The starting design is a 94-residue helical minibinder, and modelling finds no reliable way to seat it on its target, a PPC domain-containing protein from Actinomycetes.

Target sequence: MRTTLLTDGPPRQHAVVFDTGDEVVDGLTGWAEQQDLPGSSFTGIGAFSSATVGYYDLDEQEYAEIPVPDQVEVLTLAGDITRDGEGGWQVHTHVVCGRRDGSTVGGHLLRAVTRPTLKVVVTTGASHLQRRHDPASGLALIDPDAS

Starting design: GEERRREALDILAEMRRAAYEAIRNSPKPEKRKRRIREQADIAFDLFERLLRNNDDDEDLPRAIGYLAEWYQRSFLRRARRNPGDPDDRRRYRQ

In silico complex, binder last:
């Protein structure tokens, strides 16, 4: 994984480039922590050799994990980077992947391995956004009032 | 090779049988069990296709590892989870 500053801003923009074998979710999370990023948003395109996407079942308050065990195109990758209220960073990513036959699979990106590349453009600008546990959904939701 | 592929497909078949037993024994209502079975069928069919069409011996152990991780971390937890049990609730990213 390699990074470069595109625009010093405001807003500040970075290119984060993943290489073959890099894991996307841990890579973005570790980079966000290293940079002490404020609230950020991102988009990207590329390809995965494998991924796992999730569908959150509100009634069960749990993810159904959907395996993507073979090569896909990353048609859409988008998300945000927030603080979790416990001193950590959360990377929240949604994705649409294109399969070899042109069908798609998508959801909440839980993990993905890059092959041959993924480019992510990260835009930072606001102060931090914080997530807070919501008992009704069982999710950590963005809480603008918690900053 | 062909021997490793056969072993991988045997592992898949064993996990598939175990998954159906876990669904049968699940505390969830029948509507939820049907949903879980449908999703499990999709996943196991994908893994079977991957294993049958894979010509690279290095990929077979990775695919089996991926299958085992999905089965243990996602499928079994979901099939056995009781939503009324506070210890089964976990925070998830949105």
């Amino acid at each position: 994984m390699r990074t470069t500053l595109l625009t010093d801003g405001p807003p500040r923009q970075h290119a984060v480039v993943f290489d073959t074998g890099d894991e996307v979710v841990d890579g973005l999370t570790g980079w966000a922590e290293q940079q002490d990023l404020p609230g950020s948003s991102f988009t990207g395109i590329g390809a995965f050799s494998s991924a796992t996407v999730g569908y959150y079942d509100l009634d069960e308050q749990e993810y159904a994990e959907i395996p993507v065990p073979d090569q896909v195109e990353v048609l859409t990758l988008a998300g945000d980077i927030t603080r979790d209220g416990e001193g950590g960073w959360q990377v929240h990513t949604h994705v649409v992947c294109g399969r070899r036959d042109g069908s798609t699979v998508g959801g909440h990106l839980l993990r993905a391995v890059t092959r041959p590349t993924l480019k992510v453009v990260v835009t930072t600008g606001a102060s931090h956004l914080q997530r807070r546990h919501d008992p009704a959904s069982g999710l950590a939701l963005i809480d603008p009032d918690a900053s | 090779g062909e021997e490793r592929r056969r072993e991988a497909l045997d592992i898949l078949a064993e996990m598939r049988r175990a998954a159906y037993e876990a669904i049968r024994n699940s505390p969830k209502p029948e509507k939820r069990k049907r949903r879980i079975r449908e999703q499990a069928d999709i996943a196991f069919d994908l893994f079977e296709r991957l294993l049958r069409n894979n010509d690279d011996d290095e990929d077979l152990p990775r695919a089996i590892g991926y299958l085992a991780e999905w089965y243990q971390r996602s499928f079994l937890r979901r099939a056995r989870r009781n939503p009324g049990d506070p210890d089964d609730r976990r925070r998830y990213r949105q």

All structures and binding effects here are computed estimates, and only experiments could confirm them. Each trial mutates the incumbent, the best binder so far.

Trial 1 combines Lys28Glu and Gln94His in loops with Arg62Trp in helix 3, and scores below the starting design. Neither version settles convincingly on the target, so contacts cannot explain the difference.

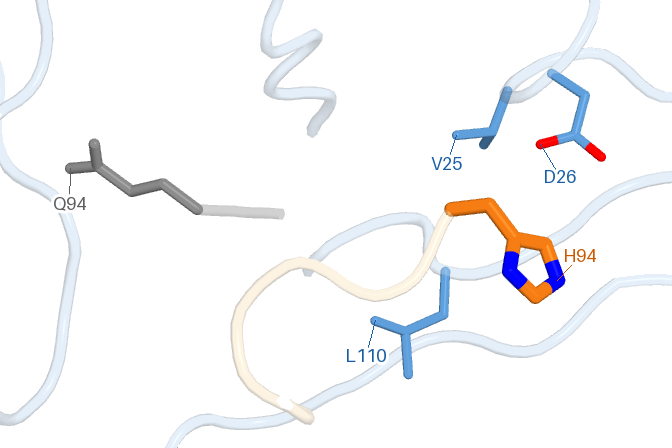
Gln94His near target Val25, Asp26 and Leu110, with the old binder laid onto the new pose (old side chain gray, new orange, target blue). Dashes in these pictures mark polar contacts in a single prediction; the text follows the consensus of the predictions, so the two can differ.

Trial 2, Arg32Ser in helix 2, is predicted to boost binding. A credible pose appears, with Ser32 hydrogen-bonded to Glu60 in a target loop. Arginine might seem the natural partner for an acid, but the short serine may let the helix approach more closely. This becomes the incumbent.

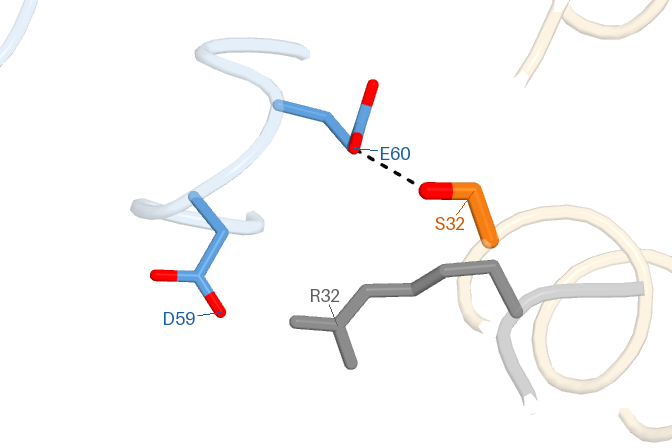
Arg32Ser with target Asp59 and Glu60.

Trial 3 pairs Ala43Val with Leu50Val in helix 2, for a predicted gain. Alanine touched target Pro67, and the larger Val43 also reaches Ile66, plausibly filling out a nonpolar patch. Val50 keeps target Pro69 but lets go of Asp70. Binder Trp70 now rests on target Glu65, while binder Tyr66 shifts its hydrogen bonding from target Ala51 and Thr52 to Ser50. Both mutations carry forward, their separate shares unknown.

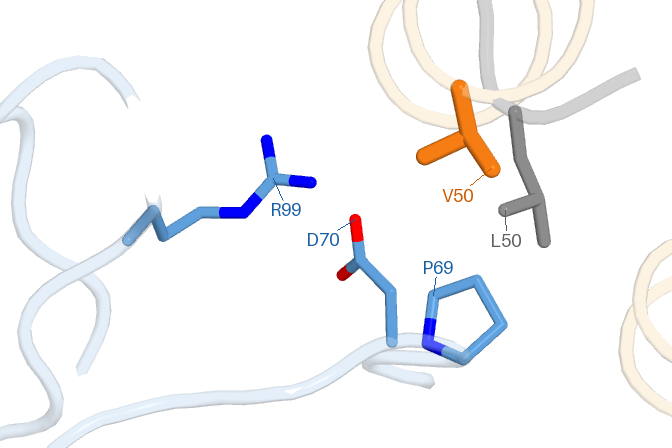
Leu50Val with target Pro69, Asp70 and Arg99.

In trial 4, Lys28Glu and Val50Ala are predicted to weaken binding sharply. Lys28 formed salt bridges with target Glu60 and Glu62, acids that a glutamate should repel, and Glu28 finds no lasting partner. Ala50 only grazes target Pro69, where valine packed. The pose shifts, and either mutation could be responsible.

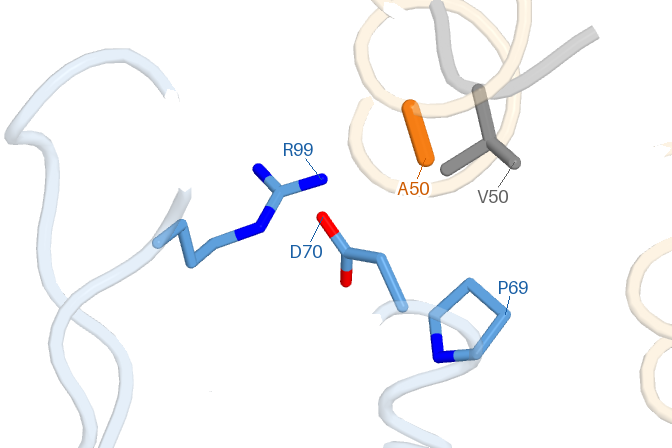
Val50Ala with target Pro69, Asp70 and Arg99.

Trial 5 enlarges two helix 2 residues, with Leu46Phe and Val50Phe, and scores below the incumbent. Leu46 lay against target Arg99, and Phe46 adds Ile66 and Val105. Phe50 adds target Asp70 to Pro69. The broader packing leaves the result unexplained, a reminder that touching more need not mean fitting better.

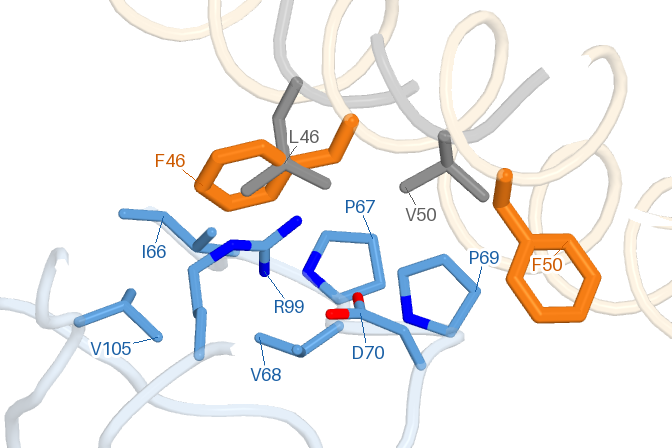
Leu46Phe and Val50Phe with target Ile66, Pro69, Asp70, Arg99 and Val105.

Trial 6 brings Leu46Ala, Arg49Glu and Arg90His, and a large predicted loss. Ala46 no longer reaches target Arg99, and binder Val50 comes off target Pro69. Glu49 ends the like-charge encounter between Arg49 and target Arg99 but gains no partner, while His90, in the binder's tail, merely brushes target Tyr63. Lost nonpolar packing is the likeliest cost.

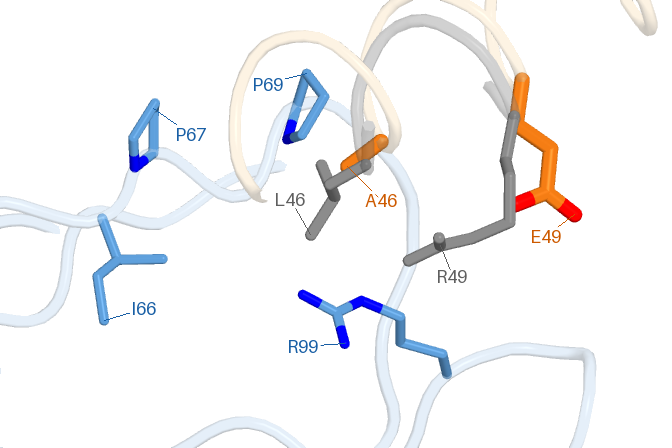
Leu46Ala and Arg49Glu with target Ile66, Pro67, Pro69 and Arg99.

Trial 7, Gln39Thr, Val43Ala and Tyr66Met, is predicted to impair binding. Thr39 only skims target Ala64, which glutamine packed against, and Ala43 gives up target Ile66. Met66 still lies on target Ser50 and Pro69 but lacks the hydroxyl that bonded to that serine. Each mutation removes something, so none can be singled out.

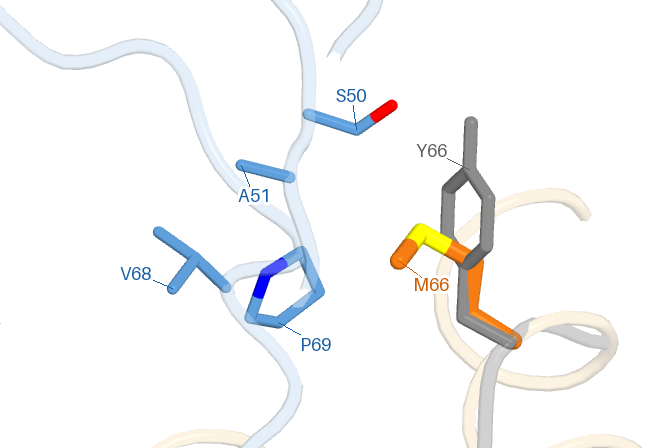
Tyr66Met with target Ser50, Ala51, Val68 and Pro69.

With Trp70Tyr and Ser74Arg in helix 3, trial 8 scores far below the incumbent. Trp70 covered target Glu65 and Pro67 and hydrogen-bonded to the Glu65 backbone, while Ser74 sat against the same glutamate. The variant has no dependable pose. Tyrosine may fail to reproduce tryptophan's shape and bonding geometry, or arginine may be too bulky despite its attractive charge.

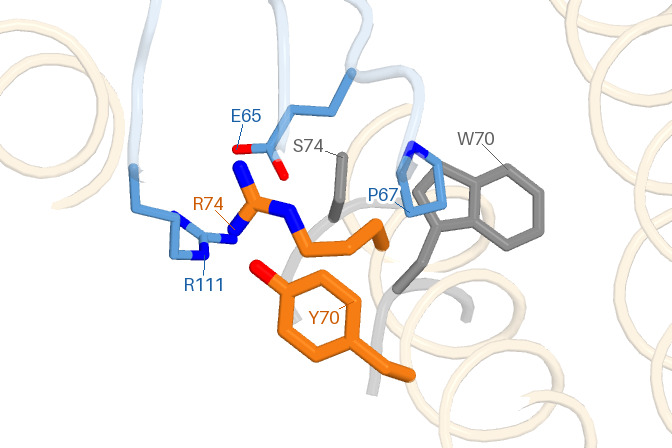
Trp70Tyr and Ser74Arg laid onto the earlier design's pose, with target Glu65, Pro67 and Arg111.

Trial 9 combines Gln39Thr, Leu46Phe and Arg49Asp, and is predicted to strengthen binding. Thr39 again makes only glancing contact, and Phe46 again spreads from target Arg99 to Ile66 and Val105. Asp49 removes a positive charge near target Arg99, though it sits close to the like-charged Asp70. Binder Val50 moves from target Pro69 to Asp70. Since Thr39 and Phe46 each appeared in a losing trial, their company evidently matters, and perhaps the ring fits better without Arg49 nearby. All three are kept.

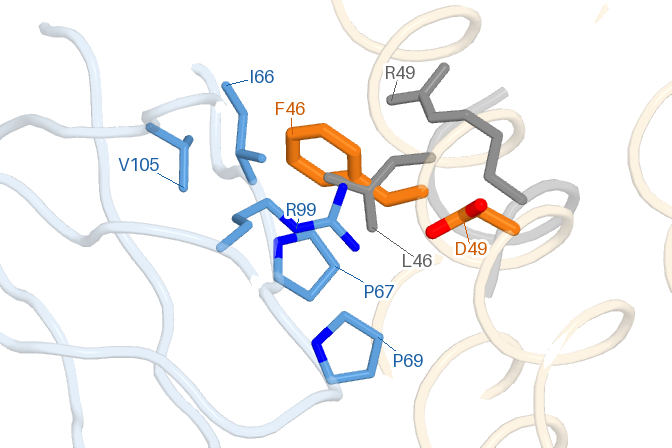
Leu46Phe and Arg49Asp with target Ile66, Pro69, Arg99 and Val105.

Trial 10, Phe47Leu alone, is predicted to diminish binding. In helix 2, Phe47 spanned target Pro67 and Pro69, whereas leucine reaches only Pro69. Aromatic faces stack well on proline rings, and covering both appears to matter more than the contacts gained elsewhere.

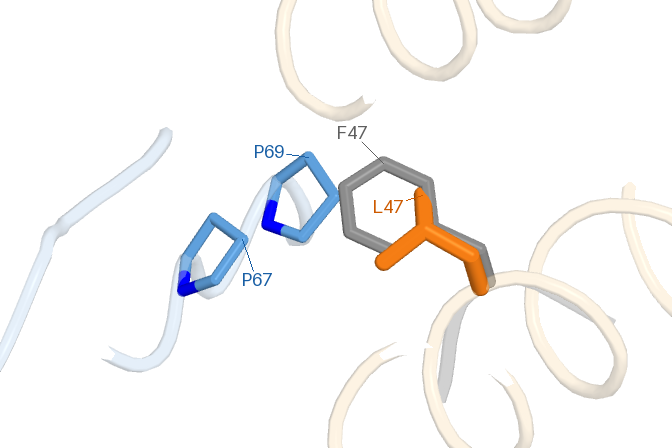
Phe47Leu with target Pro67 and Pro69.

Trial 11 makes Asp49Glu, Arg89Glu and Gln94Lys, for a predicted loss. Glu49 forms a salt bridge with target Arg99 but exchanges one acidic neighbor, Asp70, for another, Asp101. In the tail, Glu89 forfeits arginine's salt bridge to target Glu65, a plausible cost, and residue 94 stays marginal, grazing target Leu110 instead of Gln90.

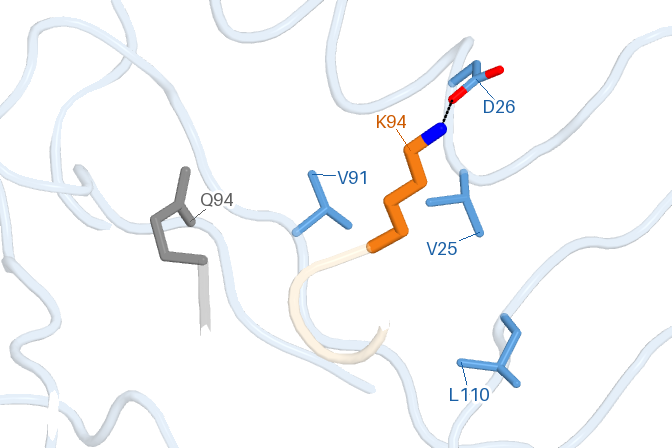
Gln94Lys with target Val25, Asp26, Val91 and Leu110, the old binder laid onto the new pose.

Ile42Val and Val43Tyr, in trial 12, are predicted to impair binding severely. Both original helix 2 residues packed against target Ile66, with Val43 also on Pro67, and the variant cannot be placed with confidence. A tyrosine where valine fitted could wedge the surfaces apart, although this pair alone cannot establish that.

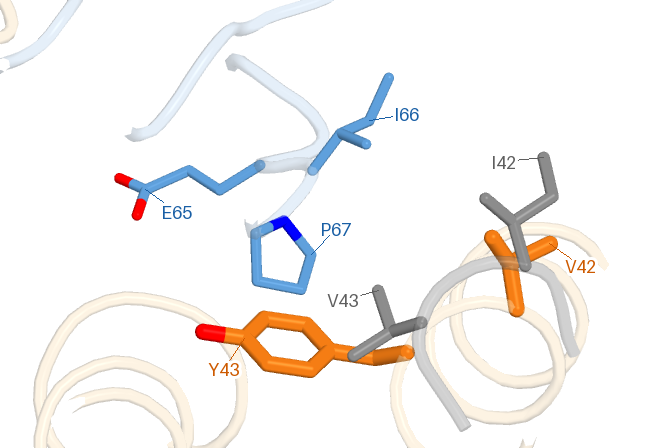
Val43Tyr and Ile42Val with target Glu65, Ile66 and Pro67.

Trial 13, Arg93Lys, scores level with the incumbent. Arginine had no stable partner, while Lys93 touches target Gln90 and hydrogen-bonds through its backbone to Tyr63. Contacts from a presumably mobile tail may be worth little, and the incumbent stays.

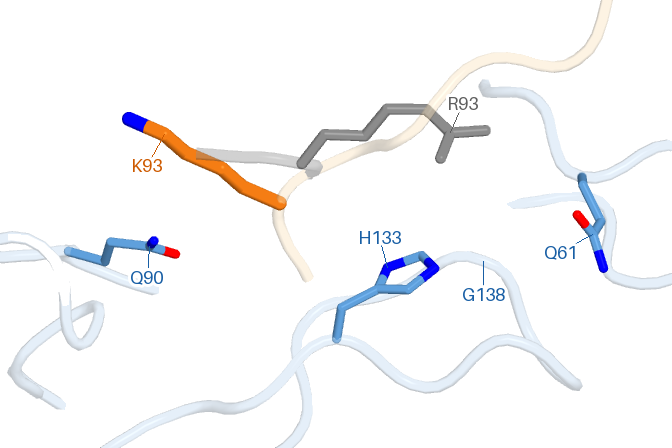
Arg93Lys with target Gln61, Gln90, His133 and Gly138.

Trial 14 changes two loop residues, Lys28Arg and Arg81Gln, and is predicted to weaken binding. Arg28 preserves the salt bridges to target Glu60 and Glu62, though not lysine's packing on Glu60. Neutral Gln81 loses both the salt bridge to target Glu62 and a hydrogen bond to the Glu60 backbone, making it the stronger suspect.

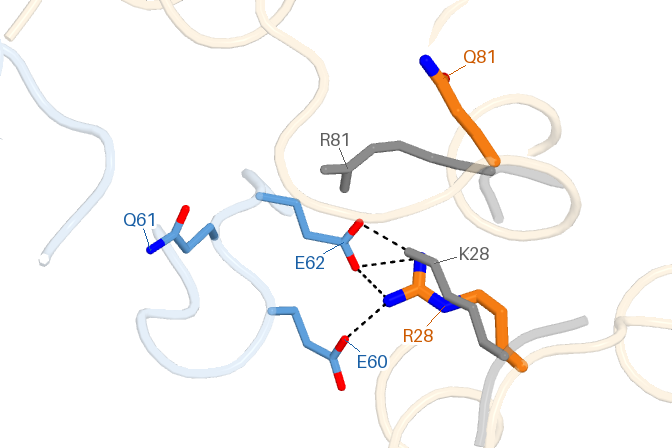
Lys28Arg and Arg81Gln with target Glu60, Gln61 and Glu62.

In trial 15, Val50Phe with Tyr66Leu is predicted to improve binding. Valine touched only target Asp70, and Phe50 regains Pro69 as well. Leu66, in helix 3, keeps target Pro67 and Pro69 while shedding tyrosine's packing on Ser50 and hydrogen bonds to Ala51 and Thr52. Binder Asp49 also leaves target Asp70. Phe50 was part of a loss beside Tyr66 in trial 5, so the smaller leucine may make room for it. Both mutations join the incumbent.

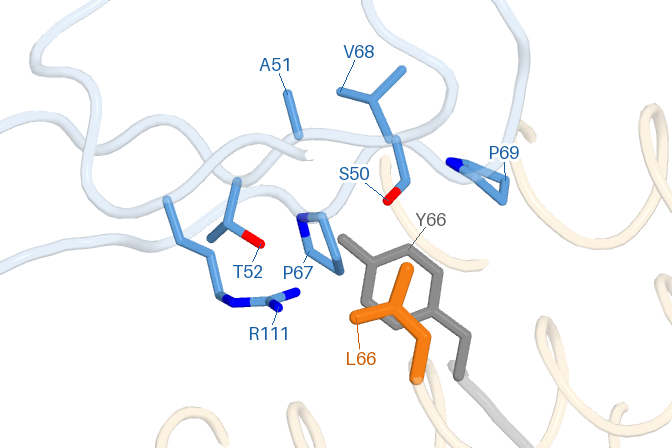
Tyr66Leu with target Ser50, Ala51, Thr52, Pro67 and Pro69.

Trial 16, Tyr92Phe and Gln94Met, leaves predicted binding essentially unchanged. These tail positions had no persistent contacts. Now both lie against target Leu139, Met94 also meets His108, and their backbones bond to target Ala140 and Arg131 respectively. Again the tail's new contacts bring no evident benefit, and neither mutation is kept.

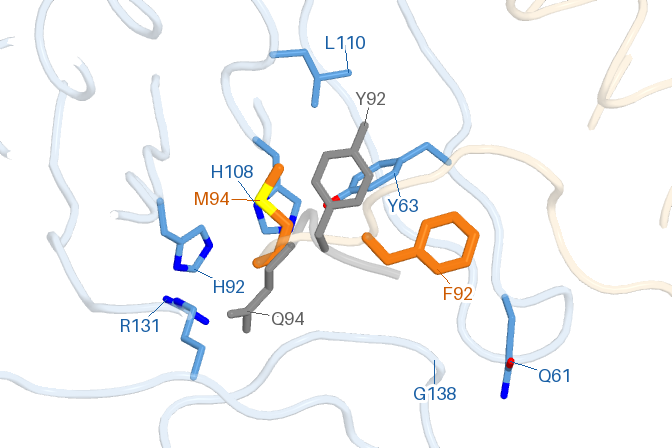
Gln94Met and Tyr92Phe with target Tyr63, His108, Leu110 and Arg131.

Trial 17 makes Ile42Val on its own and scores about the same as the incumbent, which is retained. Valine packs against target Ile66 as isoleucine did, so the extra carbon seems dispensable. This points to Val43Tyr as the trouble in trial 12, albeit in a somewhat different background.

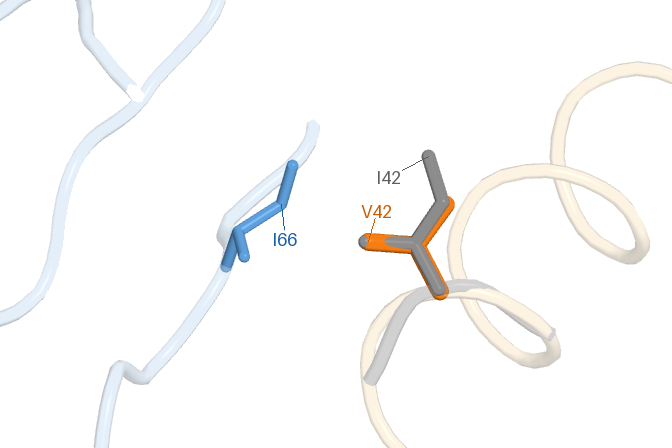
Ile42Val with target Ile66.

Arg90Phe, in trial 18, gives neither a clear predicted gain nor a loss. The ring settles on target Glu65, where arginine had no regular contact, and binder Gln94 picks up a hydrogen bond to target His92. The tail again appears tolerant, and the mutation is not adopted.

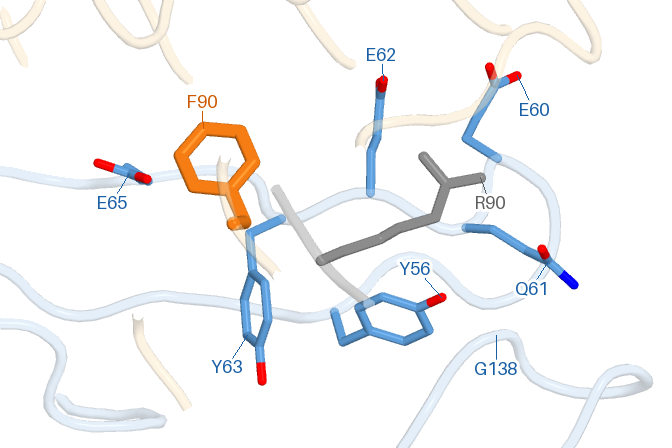
Arg90Phe with target Tyr56, Glu62, Tyr63 and Glu65.

The best design overall is that of trial 15, carrying Arg32Ser, Gln39Thr, Ala43Val, Leu46Phe, Arg49Asp, Leu50Phe and Tyr66Leu. It scores far above the start and has a confidently predicted interface.

Final design: GEERRREALDILAEMRRAAYEAIRNSPKPEKSKRRIRETADIVFDFFEDFLRNNDDDEDLPRAIGLLAEWYQRSFLRRARRNPGDPDDRRRYRQ

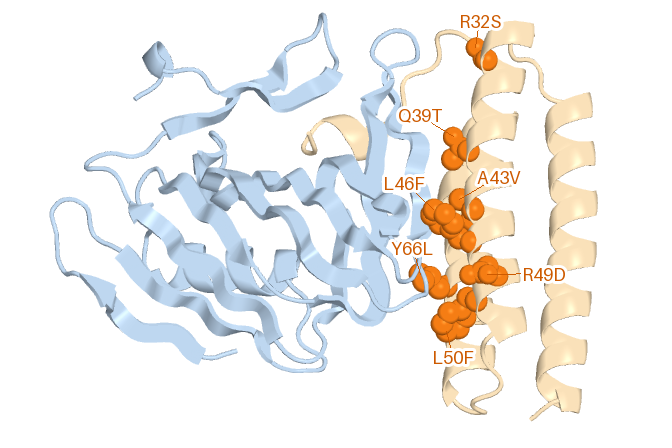
The final complex, with the target pale blue, the binder pale orange and side chains that differ from the start as orange spheres.

The predictions favor a binder that covers the target's Ile66, Pro67 and Pro69 with well-fitted nonpolar side chains. On helix 2, that means isoleucine or valine at 42, valine at 43 and phenylalanine at 47, the last spanning both prolines. Phenylalanines at 46 and 50 extend the cover, but were favored only alongside Thr39 and Asp49, and for Phe50 also Leu66. From helix 3, Trp70 bonds to the backbone of target Glu65, with a small Ser74 beside it.

At the target's acidic stretch, the modelled interface favors positive charges at binder positions 28, 78 and 81 facing Glu60 and Glu62, and at 35 facing Asp57, with a short, polar serine at 32.

The predictions argue against shrinking binder residues 43, 46, 47 or 50, placing bulk at 43 or 74, replacing Trp70, or removing positive charge opposite the target's glutamates, though most of these warnings rest on combined mutations. Extra contacts from tail positions 90 to 94 bring no clear predicted benefit.